Biochemist: The target is the transcriptional regulator SlyA from Betaproteobacteria: MTQMPAPKTRKAAAASTPKPAVPAKLDFDLLPGLIGYQLRLTQLAIFGDFGHSLLDQAISPGRFGVLVLIGANPGMTQSRLALATQLDRSTMVAVIDQLEARHLVERRSAPNDRRSNALWLTEDGKKLLRAMKRRVRAHETHIAAALGDDDTARLIDMLARIRKHLQPKQAGQD

The starting design is an 82-residue minibinder: MSEEERAALLEYLRRLINSLAYLKEDMFLAAIGVEYFLKNYDKLSEEDKELLKKKIEEFKQARKEVEAVVERILDTIDKLMQ

Predicted complex (target, then binder):
């Protein structure tokens, strides 16, 4: 575990005499040149901005992703959803329980397996998902303004290539 | 423990680690929401105060879920070390 650089200090008040004992600027050495360092900082910035943009929706970005998957794949089972998101089954059950308690998702008995519930959005879930999609798209446009369309597409592609390179080879995932 | 049982526990551990990352992000985002409202607490409308309460409850719920996953991770670690 690499120690973080010394904690950022408040800027020293300028004196009319000798320079302050502690420099105002820190040397971050190799950190700014590391992909992982930049990804961590960028994630924090995007999540901060995204969280502020969706404060009145009462659904986290992670649960937004689950709603998107259920809406695009009506009748999808909890087991398939856990596999697709790579989460453990108990955590997925808890996530779905919360969405159902908020009347956004409903469980129906699967025709082929009475022990496996199929998932559907409710009408309230569809309405919320539509509203959130509009806000997420607007937020993506806001973020992408720093890059422009071409560089945004390149960035997404480069991130996907890194992710694919680092994932272990999985049987049956061809 | 058999090699098959060990492999299953390692896969389960991997999924628990993924779940921890997922839930930790929810907790972080709830905390950001709470911070947003607290910066201007004295100026909040009654509607905004209700949103703040919902964000605090989201934070508390996310904490419970993180704790549950951490407990399952620790149990799985103990089994793998036996």
């Amino acid at each position: 575990m690499t120690q973080m650089p010394a904690p950022k200090t408040r800027k020293a008040a300028a004196a009319s005499t000798p320079k302050p004992a502690v420099p105002a600027k820190l040397d971050f050495d190799l950190l700014p040149g590391l992909i992982g360092y930049q990804l961590r900082l960028t994630q924090l910035a995007i999540f901060g901005d995204f969280g502020h943009s969706l404060l009145d929706q009462a659904i986290s970005p992670g649960r937004f992703g689950v709603l998107v998957l259920i809406g695009a794949n009506p009748g999808m089972t909890q087991s398939r959803l856990a596999l697709a998101t790579q989460l453990d089954r108990s955590t997925m059950v808890a996530v779905i329980d919360q969405l159902e308690a908020r009347h956004l998702v409903e469980r129906r008995s699967a025709p082929n397996d009475r022990r496996s519930n199929a998932l559907w959005l409710t009408e309230d879930g569809k309405k919320l998902l539509r509203a959130m999609k509009r806000r997420v798209r607007a937020h993506e446009t806001h973020i992408a303004a720093a890059l422009g369309d071409d560089d945004t597409a390149r960035l997404i592609d480069m991130l996907a290539r890194i992710r694919k390179h680092l994932q272990p080879k999985q049987a049956g995932q061809d | 423990m058999s090699e098959e049982e060990r492999a299953a526990l390692l896969e389960y551990l991997r999924r628990l680690i993924n779940s921890l990352a997922y839930l930790k992000e929810d907790m972080f985002l709830a905390a950001i929401g709470v911070e947003y409202f607290l910066k201007n607490y004295d100026k909040l409308s009654e509607e905004d105060k209700e949103l703040l309460k919902k964000k605090i409850e989201e934070f508390k719920q996310a904490r419970k879920e993180v704790e549950a996953v951490v407990e399952r991770i620790l149990d799985t670690i103990d089994k793998l070390m036996q």

Where do they meet?

Structural biologist: Every structure and outcome here comes from computation, not measurement. The binder's first helix makes most of the contacts, with support from the second. It runs from a target loop at Q86, L87 and D88, past S60 and R63, to a largely nonpolar surface around F47 and L55. Each round is compared with the parent, meaning the best design so far.

Biochemist: What happens with R15K+E25W?

Structural biologist: Predicted affinity falls. In the parent's first helix, R15 lies against target L87 and D88, while E25 hydrogen-bonds to target Q43 and touches F47. The variant cannot be placed reliably, so its contacts are unknown. Either lysine's shorter reach or tryptophan's bulk could be responsible.

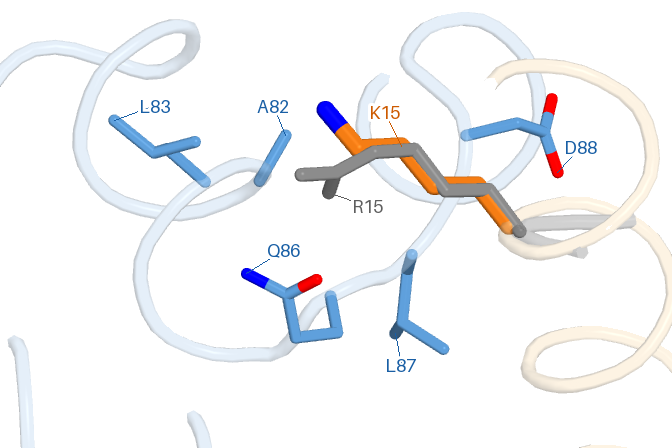
R15K is shown near target Q86, L87 and D88, with the old side chain gray, the new one orange and target residues blue. Only one of the repeated predictions is pictured each time, with dashes for its possible hydrogen bonds; the text follows the consensus of the predictions, so the two can differ.

Biochemist: And E35L, farther along that helix?

Structural biologist: Predicted affinity holds about level. Neither glutamate nor leucine keeps a contact with the target, which probably explains why removing the charge matters little. The parent stays.

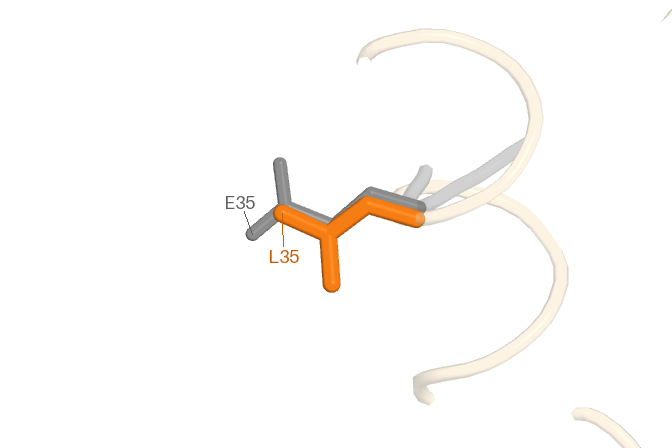
E35L is shown with no target residue near enough to draw.

Biochemist: What about R15A?

Structural biologist: Predicted affinity falls sharply, and no dependable binding arrangement emerges. Alanine lacks both the long chain that rests on target L87 and a positive charge to complement D88, so I infer that arginine helps secure this loop.

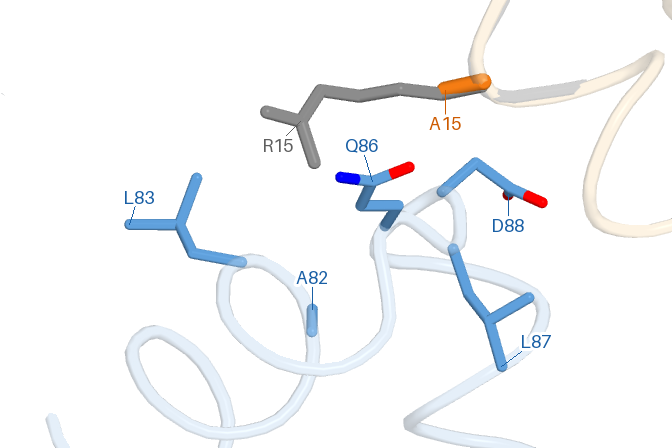
R15A is overlaid on the parent's pose beside target Q86, L87 and D88.

Biochemist: How does I32L fare?

Structural biologist: There is little change in predicted affinity. This first-helix isoleucine touches target G48 and H52, whereas leucine leans on F47. Binder K55 also loses its contact with target L55. A similarly sized nonpolar residue seems to offer comparable packing, and the parent keeps isoleucine.

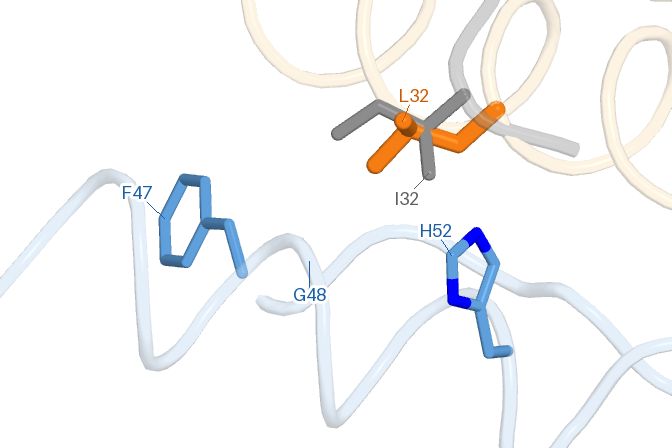
I32L appears with target F47, G48 and H52.

Biochemist: What does Y22N+Y36E do?

Structural biologist: It brings a large fall in predicted affinity. In the parent, Y22 hydrogen-bonds to the backbone of target G62 and nestles against G62, L87 and V95. Farther along the helix, Y36 covers target H52 and L55. Smaller polar residues probably cannot replace those rings, but the variant's placement is uncertain, and the two effects cannot be separated.

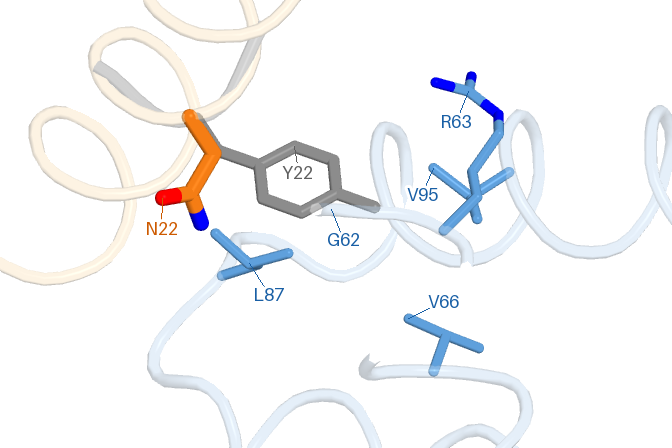
Y22N is overlaid on the parent's pose near target G62, L87 and V95.

Biochemist: And S19N+K55Q, one in each helix?

Structural biologist: Predicted affinity falls. Binder S19 hydrogen-bonds to both the backbone and side chain of target D88 and touches T91, while binder K55 rests on target L55. Asparagine may be too long for serine's bonding geometry. That is tentative, with two replacements and no trustworthy model of the new complex.

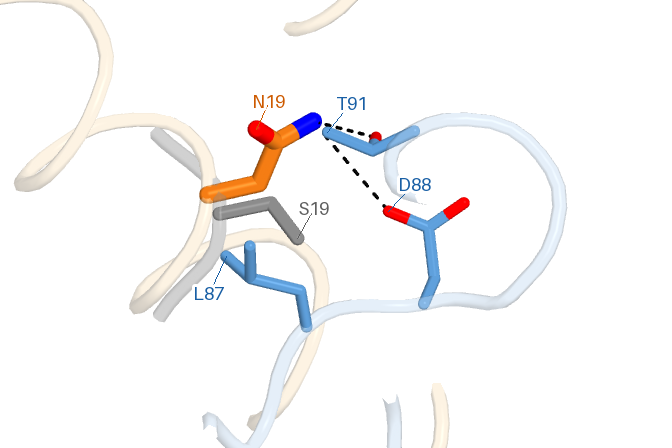
S19N appears beside target L87, D88 and T91.

Biochemist: What comes of I32Y?

Structural biologist: Predicted affinity falls steeply, leaving no reliable picture of the contacts. Isoleucine sits close to the target helix at G48 and H52. Since leucine is tolerated, the likely difficulty is tyrosine's larger ring or its polar hydroxyl.

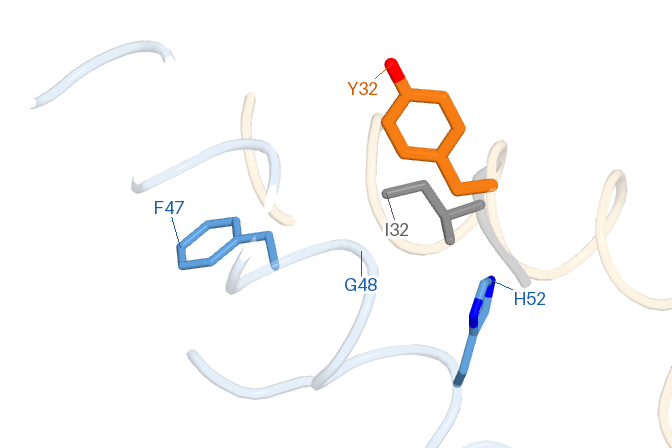
I32Y is superimposed on the parent's pose with target F47, G48 and H52.

Biochemist: How about E58M+V69A in the second helix?

Structural biologist: With that pair, predicted affinity falls. Binder E58 only grazes target A58, and binder V69 only grazes target T91. Those faint contacts do not explain the result, and the variant has no convincing placement. The starting design remains the parent.

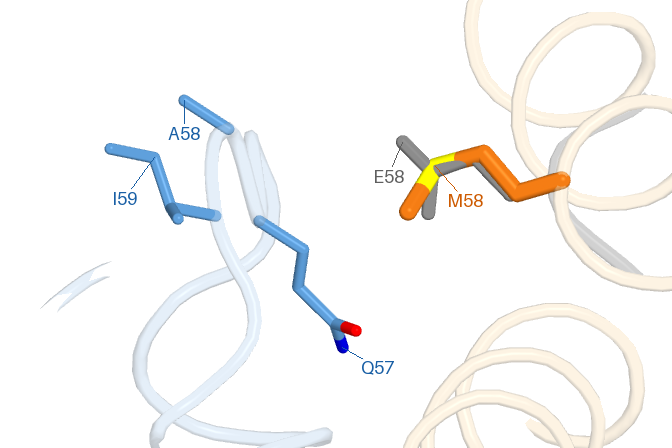
E58M is shown near target Q57, A58 and I59.

Biochemist: What happens with L29F?

Structural biologist: Predicted affinity rises. Leucine in the first helix contacts target F47 and P61. Phenylalanine keeps P61 and trades F47 for F50, G51, L54, I59 and S60. Its broad ring appears to fill the space between the target's helices and their connecting loop more fully. F29 is carried forward.

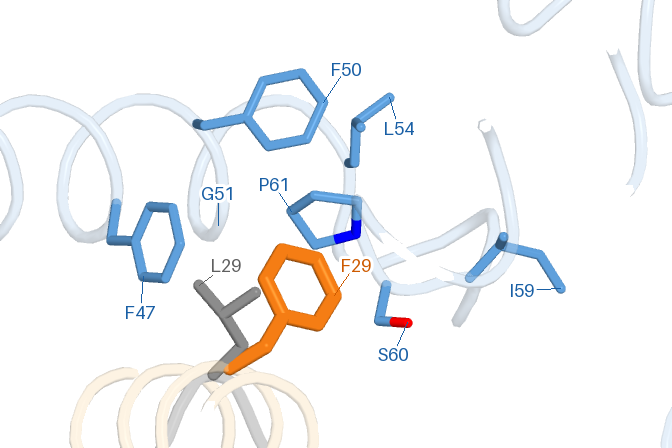
L29F appears among target F47, F50, G51, L54, I59, S60 and P61.

Biochemist: And G33Q, one helical turn along?

Structural biologist: Again predicted affinity rises. Glycine just brushes target L55, but glutamine lies against G51 and L55 and hydrogen-bonds to the backbone of G51 and L54. Binder K55 also gains a hydrogen bond to the backbone of target Q57. Even a greasy surface has polar backbone groups, and glutamine's amide seems well placed to reach them. Q33 joins the parent.

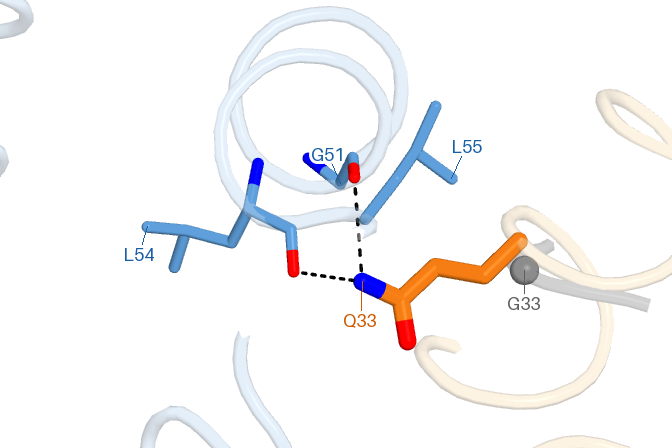
G33Q is shown with target G51, L54 and L55.

Biochemist: What does L23E do?

Structural biologist: It produces a rise in predicted affinity and is kept. Glutamate preserves leucine's contact with target T91 and adds a salt bridge to R63, while binder E65 loses its own bridge to that arginine. The first helix may be a better place from which to meet this positive charge.

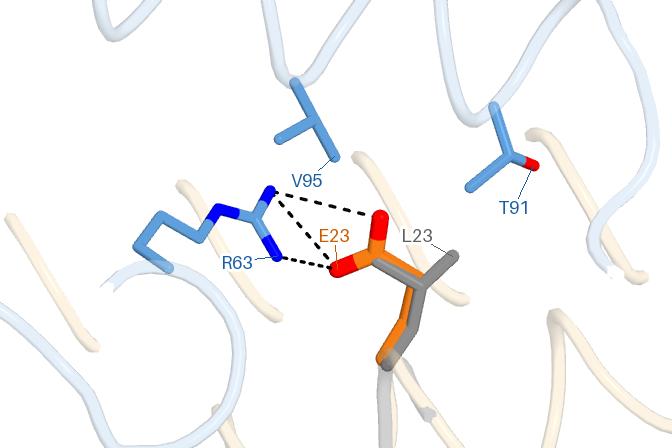
L23E appears near target R63, T91 and V95.

Biochemist: How does F28L+E65D compare?

Structural biologist: Predicted affinity rises, so both enter the parent. Binder L28 touches target L44 and F47, as phenylalanine does. On the second helix, D65 retains the hydrogen bond to target Q98 and restores a salt bridge to R63. Elsewhere, binder E25 regains packing against target F47, and binder I32 loses touch with target G48. The shorter acid may suit R63 better, but neither replacement is tested alone.

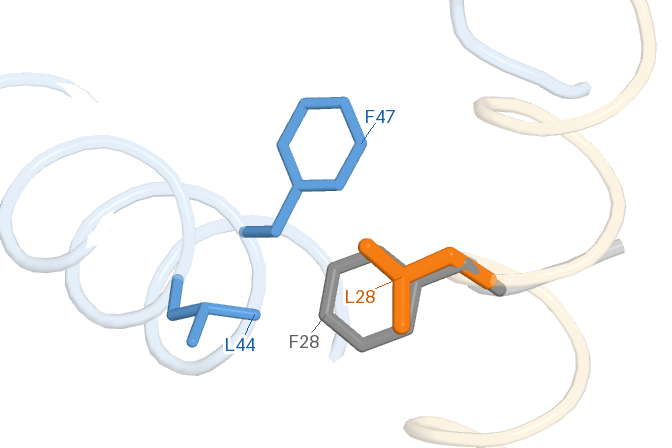
F28L is shown against target L44 and F47.

Biochemist: What about R14K?

Structural biologist: Predicted affinity is essentially unchanged. In this parent's first helix, R14 hydrogen-bonds to target Q86, whereas lysine merely skims target P168. That bond apparently contributes little. R14 stays.

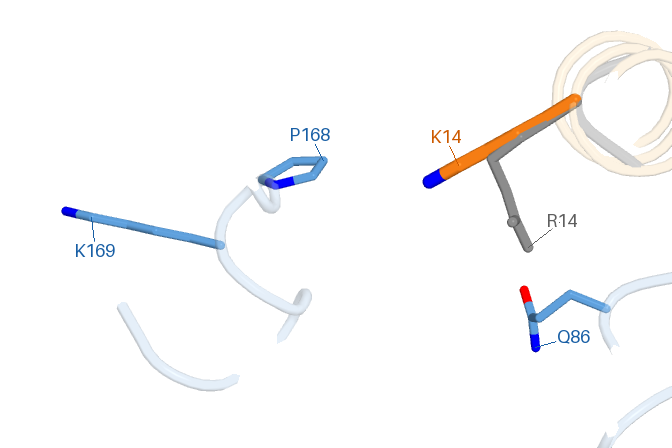
R14K appears with target Q86, P168 and K169.

Biochemist: And E11R+E25N?

Structural biologist: Predicted affinity rises, and both first-helix replacements are carried forward. Binder position 11 has no lasting target contact before or after. N25, like glutamate, hydrogen-bonds to target Q43 and rests on F47. The pair makes the binder's net charge more positive, but the contacts do not explain the gain or say which replacement supplies it.

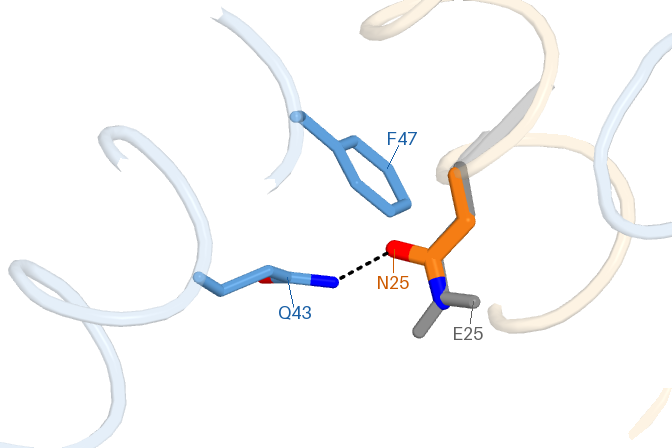
E25N is shown beside target Q43 and F47.

Biochemist: What comes of Q33M+F37I?

Structural biologist: Predicted affinity falls a long way, and the complex cannot be modelled with confidence. In the parent, Q33 and F37 both lie against target L55. Methionine cannot reproduce glutamine's hydrogen bonds to the target backbone, and isoleucine lacks phenylalanine's flat face. Either loss could matter, and neither replacement is kept.

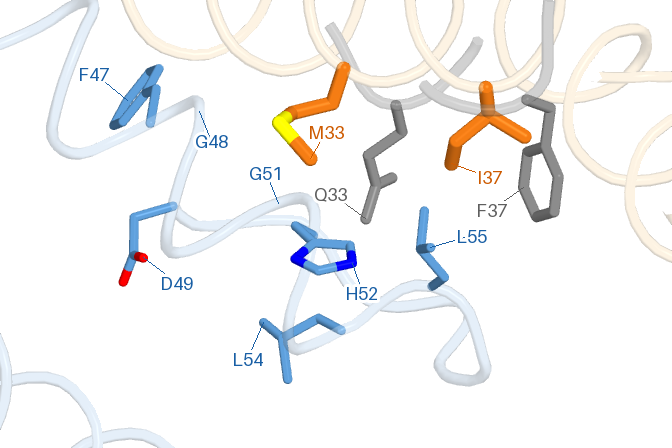
Q33M+F37I is overlaid on the parent's pose near target G51, H52, L54 and L55.

Biochemist: How does Q33W fare?

Structural biologist: Predicted affinity falls, so glutamine stays. Tryptophan spreads over target G51, L54, L55 and Q57 but lacks the backbone hydrogen bonds, and binder K55 loses its packing against target L55. Broader coverage seemingly does not repay those losses.

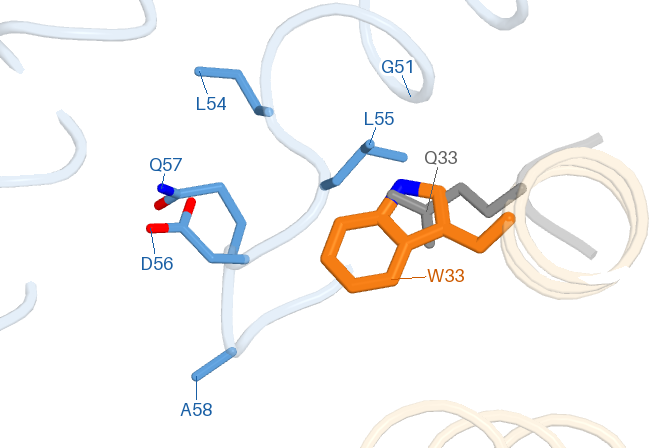
Q33W appears with target G51, L54, L55 and Q57.

Biochemist: Which design ranks highest overall?

Structural biologist: The one carrying E11R+L23E+E25N+F28L+L29F+G33Q+E65D. Its predicted affinity is far above that of the start, and its interface is modelled with confidence.

Its sequence is: MSEEERAALLRYLRRLINSLAYEKNDMLFAAIQVEYFLKNYDKLSEEDKELLKKKIEEFKQARKDVEAVVERILDTIDKLMQ

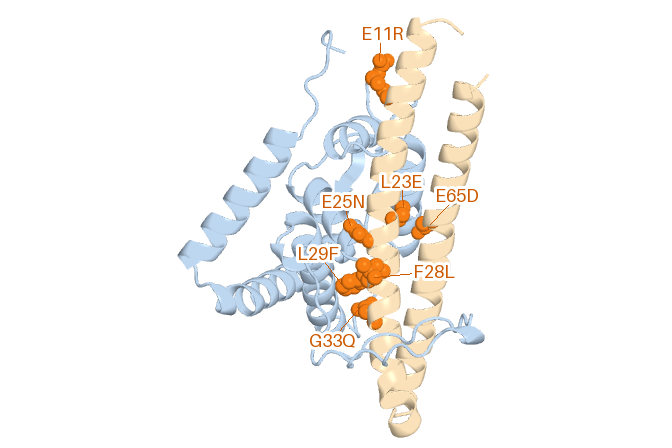
The whole final complex shows the target in pale blue and the binder in pale orange, with side chains that differ from the start as orange spheres.

Biochemist: So what does this target want from a binder?

Structural biologist: Along the target surface from L44 to L55, the predictions favor nonpolar side chains of suitable size: phenylalanine at binder position 29 and isoleucine or leucine at 32, flanked by L28, Y36 and F37. Among them, they favor glutamine at 33 to hydrogen-bond with the target backbone.

Around target R63, they favor acidic partners, supplied by binder E23, D26 and D65. Nearby, binder Y22 combines ring packing with a hydrogen bond to the backbone of target G62, and binder N25 offers a polar group to target Q43.

At the target's Q86 to D88 loop, the favored design has a long, positive R15, small hydrogen-bonding residues in N18 and S19, and R72 forming a salt bridge to target D88.

The predictions argue directly against alanine at binder position 15, tyrosine at 32 and tryptophan in place of Q33. They also disfavor Y22N+Y36E and Q33M+F37I strongly, and R15K+E25W, S19N+K55Q and E58M+V69A less severely, though those warnings apply only to the pairs.